Researcher: The target is an ACT domain-containing protein from an Alphaproteobacteria bacterium, possibly one domain of a longer chain. Its sequence: MSQFAATVADDNSPATSCFFVHARAEAGVIPRVLELFAKRGLVPTAWRSATSGPDHAMLTIDIRMRGLGSEATDYIAACLRQIVNVEAVLTTQVNATG
The starting binder is a nanobody: QVQLVESGGGLVQAGGSLRLSCTASGRTFSISVFAWFRQAPGKEREFLATVRWSTGRTYYMDSVKGRFTISRDKGKNTVYLQMDSLKPEDTAVYYCTALDLLPGPKQYWGQGTQVTVSS

This is the structural model for those sequences.
Amino acid sequence: MSQFAATVADDNSPATSCFFVHARAEAGVIPRVLELFAKRGLVPTAWRSATSGPDHAMLTIDIRMRGLGSEATDYIAACLRQIVNVEAVLTTQVNATG
Amino acid sequence: QVQLVESGGGLVQAGGSLRLSCTASGRTFSISVFAWFRQAPGKEREFLATVRWSTGRTYYMDSVKGRFTISRDKGKNTVYLQMDSLKPEDTAVYYCTALDLLPGPKQYWGQGTQVTVSS
Repeated sequence: MSQFAATVADDNSPATSCFFVHARAEAGVIPRVLELFAKRGLVPTAWRSATSGPDHAMLTIDIRMRGLGSEATDYIAACLRQIVNVEAVLTTQVNATG
Repeated sequence: QVQLVESGGGLVQAGGSLRLSCTASGRTFSISVFAWFRQAPGKEREFLATVRWSTGRTYYMDSVKGRFTISRDKGKNTVYLQMDSLKPEDTAVYYCTALDLLPGPKQYWGQGTQVTVSS
């Protein structure tokens, strides 16, 4: 068992982590974001993506993940910020949502 | 460390306008992004708009696009949210947040400013 547990979901946490990803609307962004979750054994509990702005050049991805602590949330956000064409990642934690 | 102070909230009639301000102080040279969120009573905090500090590029929630405008004044370390055509459902506490990248990424929040829109 790794001493680094930041990517493992904590089932005892009622909180939902929300990730707001802002990126250039380039075809590879969504797959790279999904792979980041997949390779950590995480399945987002909700996902919404949309293009916006002139010529649909901007991409927003709203991601929800139950059971992450704040340390794991910050770690995942930092990883997301390293993805090519991702320009910002903001997070919040909310009470559990249905 | 970074401190954020929101101002400009208040009571306004439906159809009216308000401009919120968020001023950053402290070690602010590596802030990369500012954003506005809001939280209405009994609801979860929701994203509204973001601005990338270096470029001025903006991203908006679809529900506020065309009514709300985020902007920045680099000289004052201040970000604004211009809110037009306000509706009672815009009633909420509005929060400014900033992402500071150095020495490692950290997201700071203001204490919030109340906006109340009467019908």
Both are numbered sequentially along the chain shown, so the nanobody positions follow no antibody scheme. Where does it sit?

Modeller: In the predicted complex it covers strands of the target, around F20 to R24, M58 to T60 and E87 to V94, plus the helix residues A78 and R81. Binder F37, F47, V33 and T50 surround a greasy patch that includes target F20 and L90. Binder R57 and Y59 reach E87, and binder E44 pairs with R64. Structures and outcomes alike are computed: each effect is read from how a structure prediction model scores the interface, and no lab measurement stands behind any of it.

Researcher: Start with CDR2, where binder R52 lies against target E87. How does R52->K look for binding?

Modeller: Promising: predicted binding improves, and K52 is carried forward. K52 hydrogen-bonds to the backbone of E87. Both side chains are positively charged, so the new hydrogen bond, rather than charge, may be what helps.

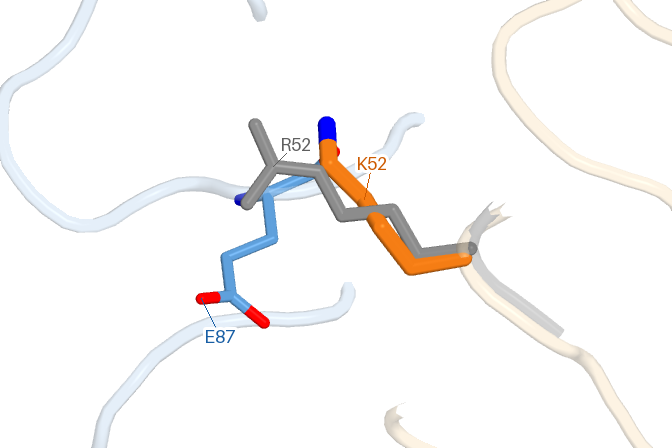
R52->K beside target E87, with the old side chain gray, the new one orange and the target blue. Only one of the repeated predictions is pictured each time, with dashes for its possible hydrogen bonds; the discussion ignores those that don't recur across predictions.

Researcher: Next, a double mutant, A35->I + Q107->R. A35 in CDR1 only grazes L90; Q107 in CDR3 rests on L90 and hydrogen-bonds to T91, side chain and backbone. Weaker or stronger?

Modeller: Much weaker, by prediction, so the best design so far stands. The model no longer places the binder reliably, leaving no new contacts to read. Both replacements are bulkier, which may crowd a close fit, but the pair can't be separated.

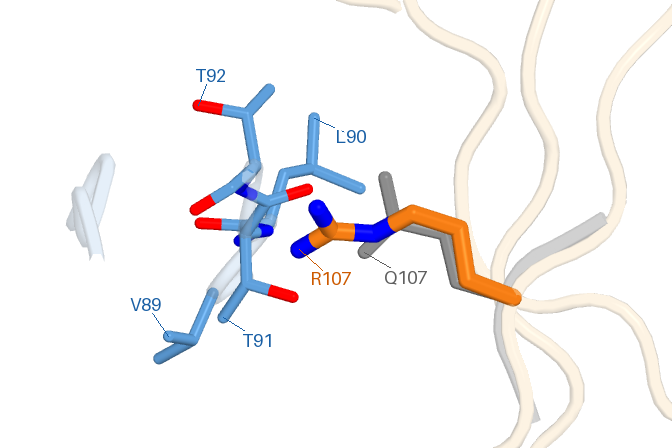
Q107->R laid onto the earlier design's pose, near target V89, L90, T91 and T92.

Researcher: Y59 in CDR2 lies against H22, A23 and M58 and hydrogen-bonds to E87. Is binding to the target worse or better with Y59->I?

Modeller: Far worse, the model predicts, and the mutant is dropped. I59 touches H22 and T60 but loses A23, M58 and the E87 hydrogen bond. Binder T50 also loses its hydrogen bond to H22. A likely reason is that isoleucine has neither an aromatic ring nor a hydroxyl.

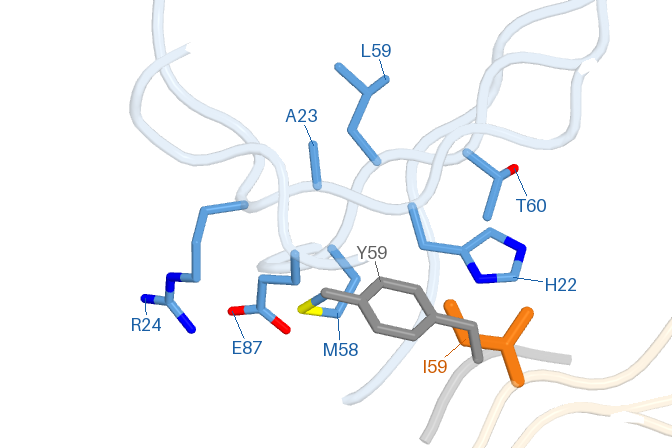
Y59->I among target residues including H22, A23, M58, T60 and E87.

Researcher: I wonder if you could help me understand the effect of Y59->P + L99->D on how well the binder recognises the target. Y59 has the contacts just described, and L99 in CDR3 lies on R81.

Modeller: Predicted recognition suffers badly, and neither replacement is kept. D99 gains a salt bridge with R81 and a hydrogen bond to the backbone of V89, but P59 touches only M58. The whole pose shifts: binder Y60 takes up contacts with H22 and E87, while K52 loses its hydrogen bond. The new salt bridge apparently doesn't compensate, though the two effects remain tangled.

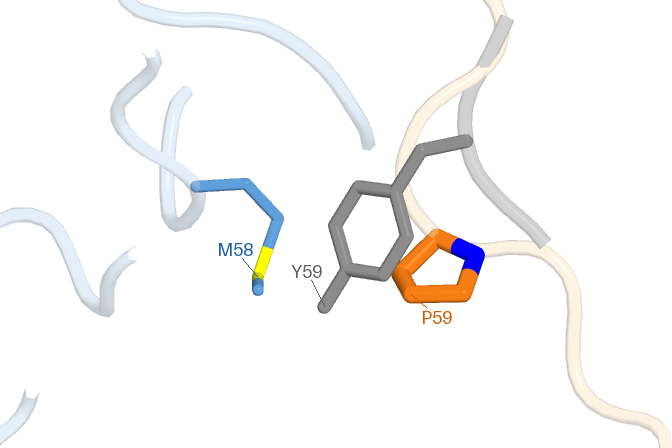
Y59->P near target M58, with the old binder laid onto the new pose.

Researcher: T58, also in CDR2, sits at the edge of contact with M58. How does T58->G look for binding?

Modeller: Unremarkable, with predicted binding about unchanged, so T58 stays. G58 lies just within reach of S52 and M58. Binder M61 picks up R48, A50 and T60, while F37 lets go of L90 and R57 no longer packs against E87. Those gains and losses may roughly cancel.

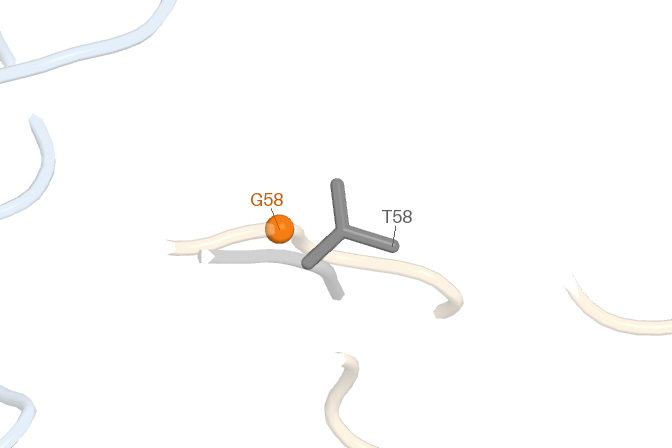
T58->G, with no target residue close enough to be drawn.

Researcher: Now A35->G + L99->R, with A35 lightly touching L90 and L99 lying on R81. Is the binder weaker or stronger?

Modeller: Neither; the prediction is about level, and the best design so far is unchanged. G35 still grazes L90. R99 still lies along R81 despite the matching positive charges, which would normally repel. Binder M61 gains R48 and T60, while V33 and F37 lose L90. The contacts don't show why the sum comes out even.

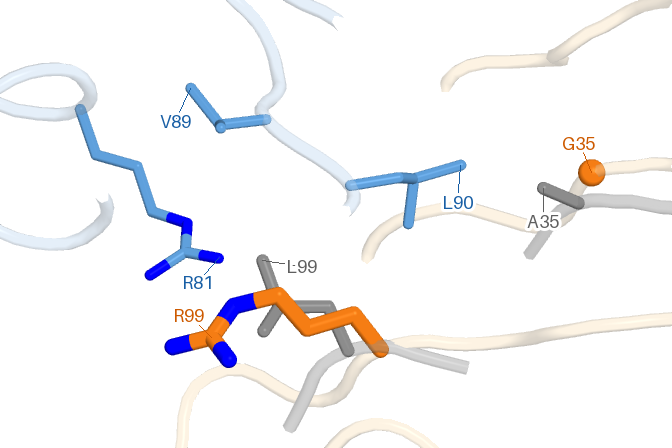
A35->G and L99->R near target R81, V89 and L90.

Researcher: V33 in CDR1 packs against A88 and L90. Is binding worse or better with V33->W?

Modeller: Far worse, as modelled, so V33 remains. W33 touches E87 and A88 and hydrogen-bonds to the backbone of E87, but leaves L90. Nearby, Y59 gains a hydrogen bond to the backbone of A23, while T50 loses its bond to H22 and K52 its bond to E87. Tryptophan's size probably disturbs these neighbours.

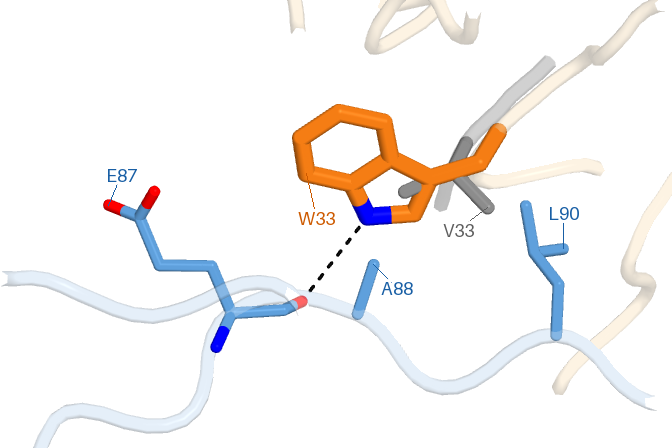
V33->W beside target E87, A88 and L90.

Researcher: I'd like to understand how T58->I + Y59->A + Q107->P affects recognition. T58 barely reaches M58, Y59 holds H22, A23, M58 and E87, and Q107 holds L90 and T91.

Modeller: Recognition is predicted to suffer severely, and the triple mutant is set aside. No dependable placement emerges. Alanine lacks tyrosine's ring and hydroxyl, and proline lacks glutamine's amide, so lost contacts are a plausible cause, but the trio can't be divided.

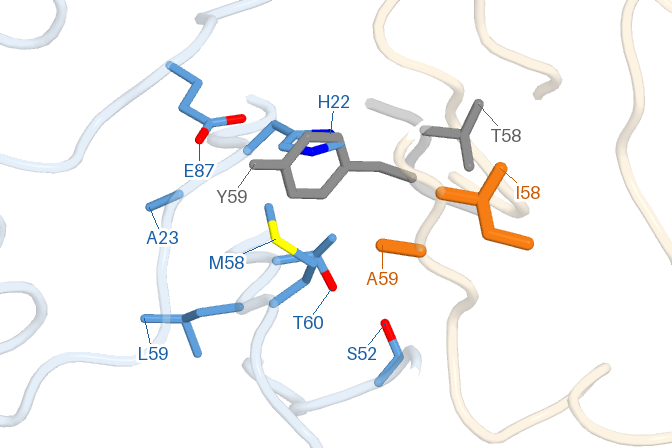
T58->I and Y59->A near target residues including H22, M58, T60 and E87.

Researcher: Then take Q107 alone, with its packing on L90 and its hydrogen bonds to T91. How does Q107->W look for binding?

Modeller: Poor; predicted binding deteriorates sharply, and Q107 stays. The model can't settle on a position for this mutant. Tryptophan is far larger and has no amide, so it probably can't stand in for glutamine here.

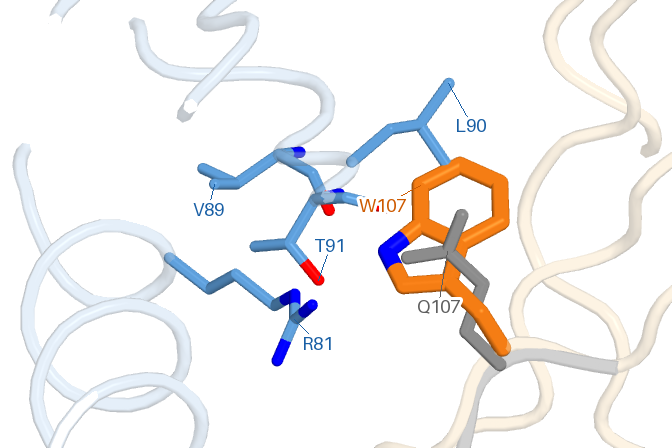
Q107->W laid onto the earlier design's pose, near target R81, V89, L90 and T91.

Researcher: Weaker or stronger: the binder with R57->H + Y59->F + L99->F? R57 forms a salt bridge with E87 and packs on M58, though it also sits near the like-charged R24. Y59 has its usual contacts, and L99 lies on R81.

Modeller: Much weaker, in the model's estimate, so none of the three is adopted. Again the placement is unreliable. Histidine usually carries less positive charge than arginine, and phenylalanine lacks tyrosine's hydroxyl; either could matter, but neither is isolated.

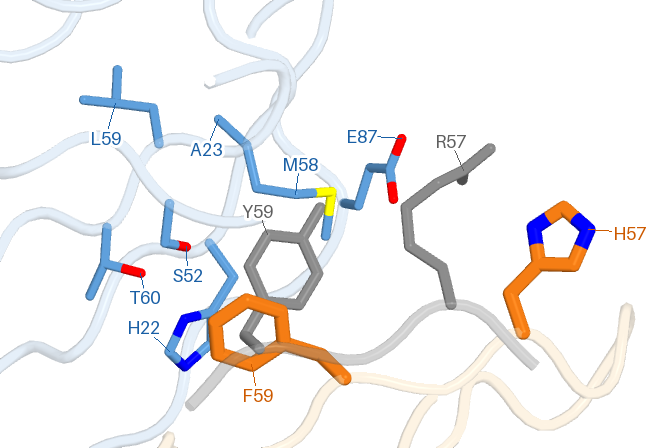
R57->H and Y59->F near target residues including H22, A23, M58 and E87.

Researcher: Is binding better or worse with V33->M + L99->W? V33 packs on A88 and L90, and L99 on R81.

Modeller: Far worse, according to the prediction, and both originals stay. No trustworthy pose is found. Both replacements are larger, so crowding is possible, but the blame can't be assigned.

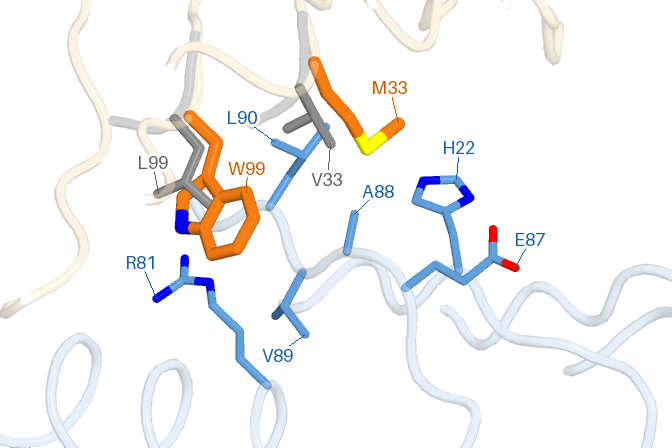
V33->M and L99->W near target residues including R81, E87, A88 and L90.

Researcher: I wonder what V33->A + K52->V + L102->G does to recognition of the target. V33 packs on A88 and L90, K52 hydrogen-bonds to the backbone of E87, and L102 in CDR3 has no lasting contact with the target.

Modeller: Recognition improves in the prediction, and all three replacements are carried forward. A33 only brushes A88, and V52 packs against E87 without K52's hydrogen bond. G102 still has no steady contact. Y59 gains L59 and a hydrogen bond to the backbone of A23. The smaller side chains may let Y59 settle better, but which replacement matters is unresolved.

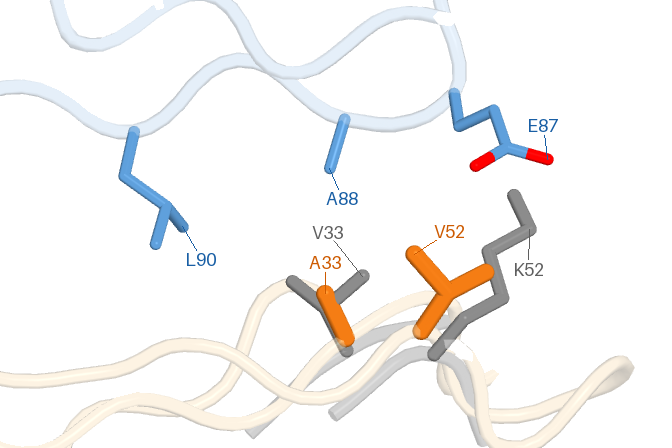
V33->A and K52->V beside target E87, A88 and L90.

Researcher: On that new background, how does T55->A + T58->D + Y59->K look for binding? T55 skims E87, T58 skims M58, and Y59 now holds H22, A23, M58, L59 and E87.

Modeller: Poor; binding is predicted to fall steeply, and the best design so far is kept. The model finds no reliable pose. Lysine has no aromatic ring to replace tyrosine's, a likely handicap, though the other two replacements may contribute.

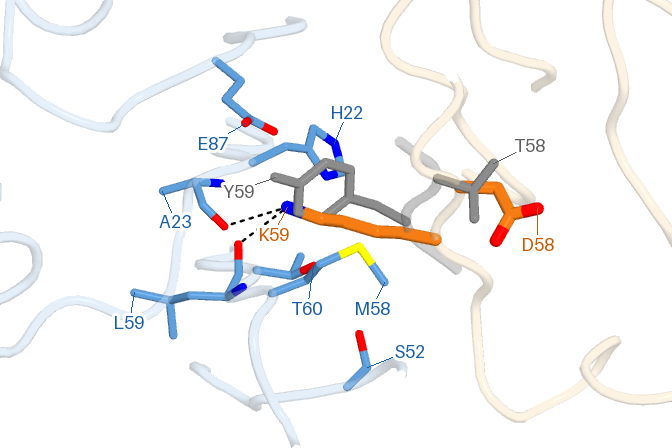
T58->D and Y59->K near target residues including H22, A23, M58 and E87.

Researcher: Would T58->V + Y59->T + P105->L make a weaker or stronger binder? T58 and Y59 are as before, and P105 in CDR3 has no steady target contact.

Modeller: Much weaker, by computation, so all three are rejected. V58 grazes H22, and L105 grazes A78 and R81. T59 packs on H22 and T60 and hydrogen-bonds to H22, but loses A23, M58, L59 and E87. Binder D62 gains a salt bridge with R48, while T50 loses L90 and its hydrogen bond to H22. Threonine is probably too small to cover tyrosine's area, though it isn't tested alone.

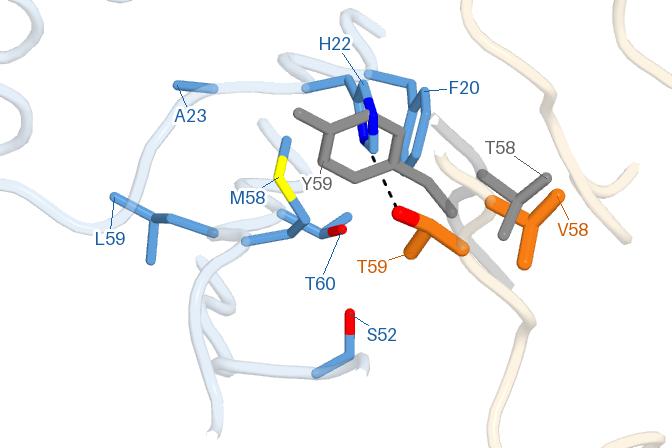
T58->V and Y59->T near target residues including F20, H22, M58 and T60.

Researcher: A35 lightly touches L90. Is binding worse or better with A35->V alone?

Modeller: Far worse, the model expects, and A35 stays. It can't place the mutant with confidence. Valine is only modestly larger, so the likely inference is that there is little spare room here.

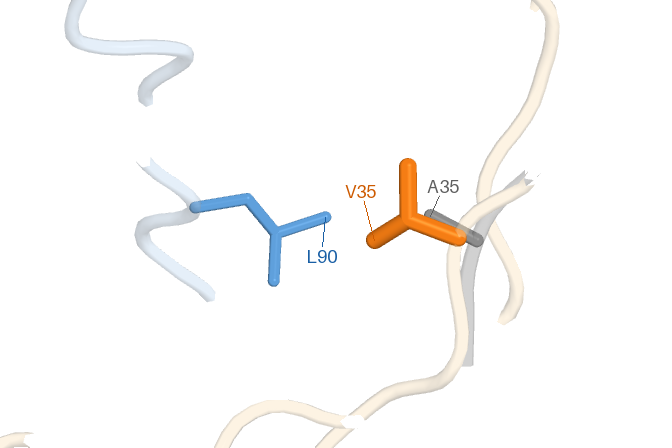
A35->V laid onto the earlier design's pose, near target L90.

Researcher: Help me understand how F34->M + P105->S affects recognition. Neither F34 in CDR1 nor P105 has a steady target contact.

Modeller: Recognition is predicted to improve, and both replacements are carried forward. S105 packs on A78 and hydrogen-bonds to R81 through both its backbone and its side chain. M34 still touches nothing on the target. L99 gains A88, Q107 packs on T91, and Y59 exchanges L59 for T60. Serine's hydroxyl offers polar contact that proline's side chain can't, a plausible source of the gain, though M34's share is unknown.

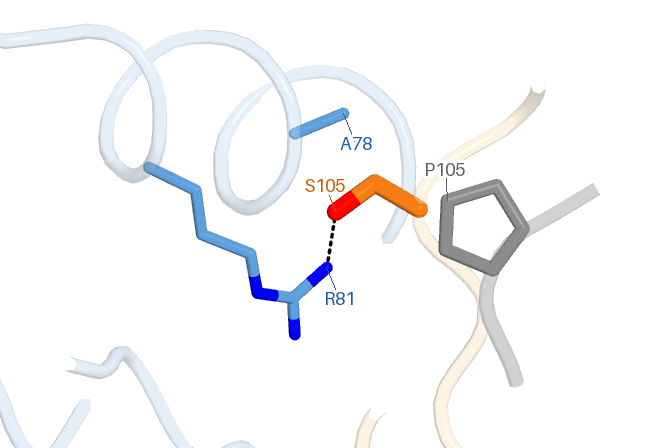
P105->S beside target A78 and R81.

Researcher: Back to Y59, which now packs on H22, A23, M58 and T60 and hydrogen-bonds to E87 and the backbone of A23. How does Y59->Q look for binding?

Modeller: Poor; predicted binding deteriorates, so Y59 stays. Q59 packs only on H22, and both hydrogen bonds go. Binder F47 gains L90, but T50 loses its hydrogen bond to H22. Glutamine is polar but has no aromatic ring, which probably explains the lost coverage.

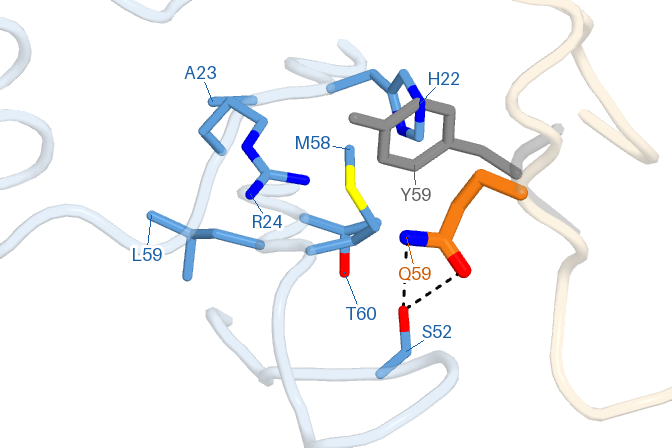
Y59->Q near target residues including H22, A23, M58 and T60.

Researcher: Which design finishes best?

Modeller: The one carrying V33->A, F34->M, R52->V, L102->G and P105->S relative to the start. It is predicted to be far better than the starting binder, with a confidently modelled interface. Whether it really binds is unknown.
Final design: QVQLVESGGGLVQAGGSLRLSCTASGRTFSISAMAWFRQAPGKEREFLATVVWSTGRTYYMDSVKGRFTISRDKGKNTVYLQMDSLKPEDTAVYYCTALDLGPGSKQYWGQGTQVTVSS

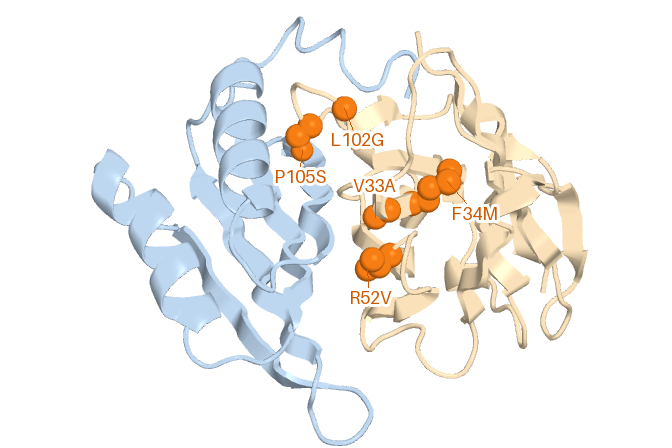
The whole final complex, target pale blue and binder pale orange, with side chains that differ from the start as orange spheres.

Researcher: So what does this target want from a binder?

Modeller: The predictions favor a large aromatic with a hydroxyl at 59, covering H22, A23 and M58 and bonding to E87. Isoleucine and glutamine each lose ground alone, and every other replacement there sits in a losing combination. Position 107 favors glutamine's amide against L90 and T91; tryptophan alone fails badly.

Keep 35 small: valine alone is strongly unfavorable, while glycine is tolerated alongside L99->R. Avoid tryptophan at 33; alanine appears in an improving trio. At 52, lysine beats arginine, and valine belongs to that same trio, so positive charge isn't essential beside E87. At 105, a small polar serine reaching A78 and R81 looks favorable, though it arrives with F34->M.

Position 58 matters little when glycine replaces threonine alone. At 99, leucine is a reasonable default: arginine is tolerated with A35->G, while aspartate, phenylalanine and tryptophan appear only in losing combinations. Finally, keep R57 facing E87 and E44 facing R64. These opposite-charge pairs persist in the final model, but R57 is never tested alone and E44 not at all.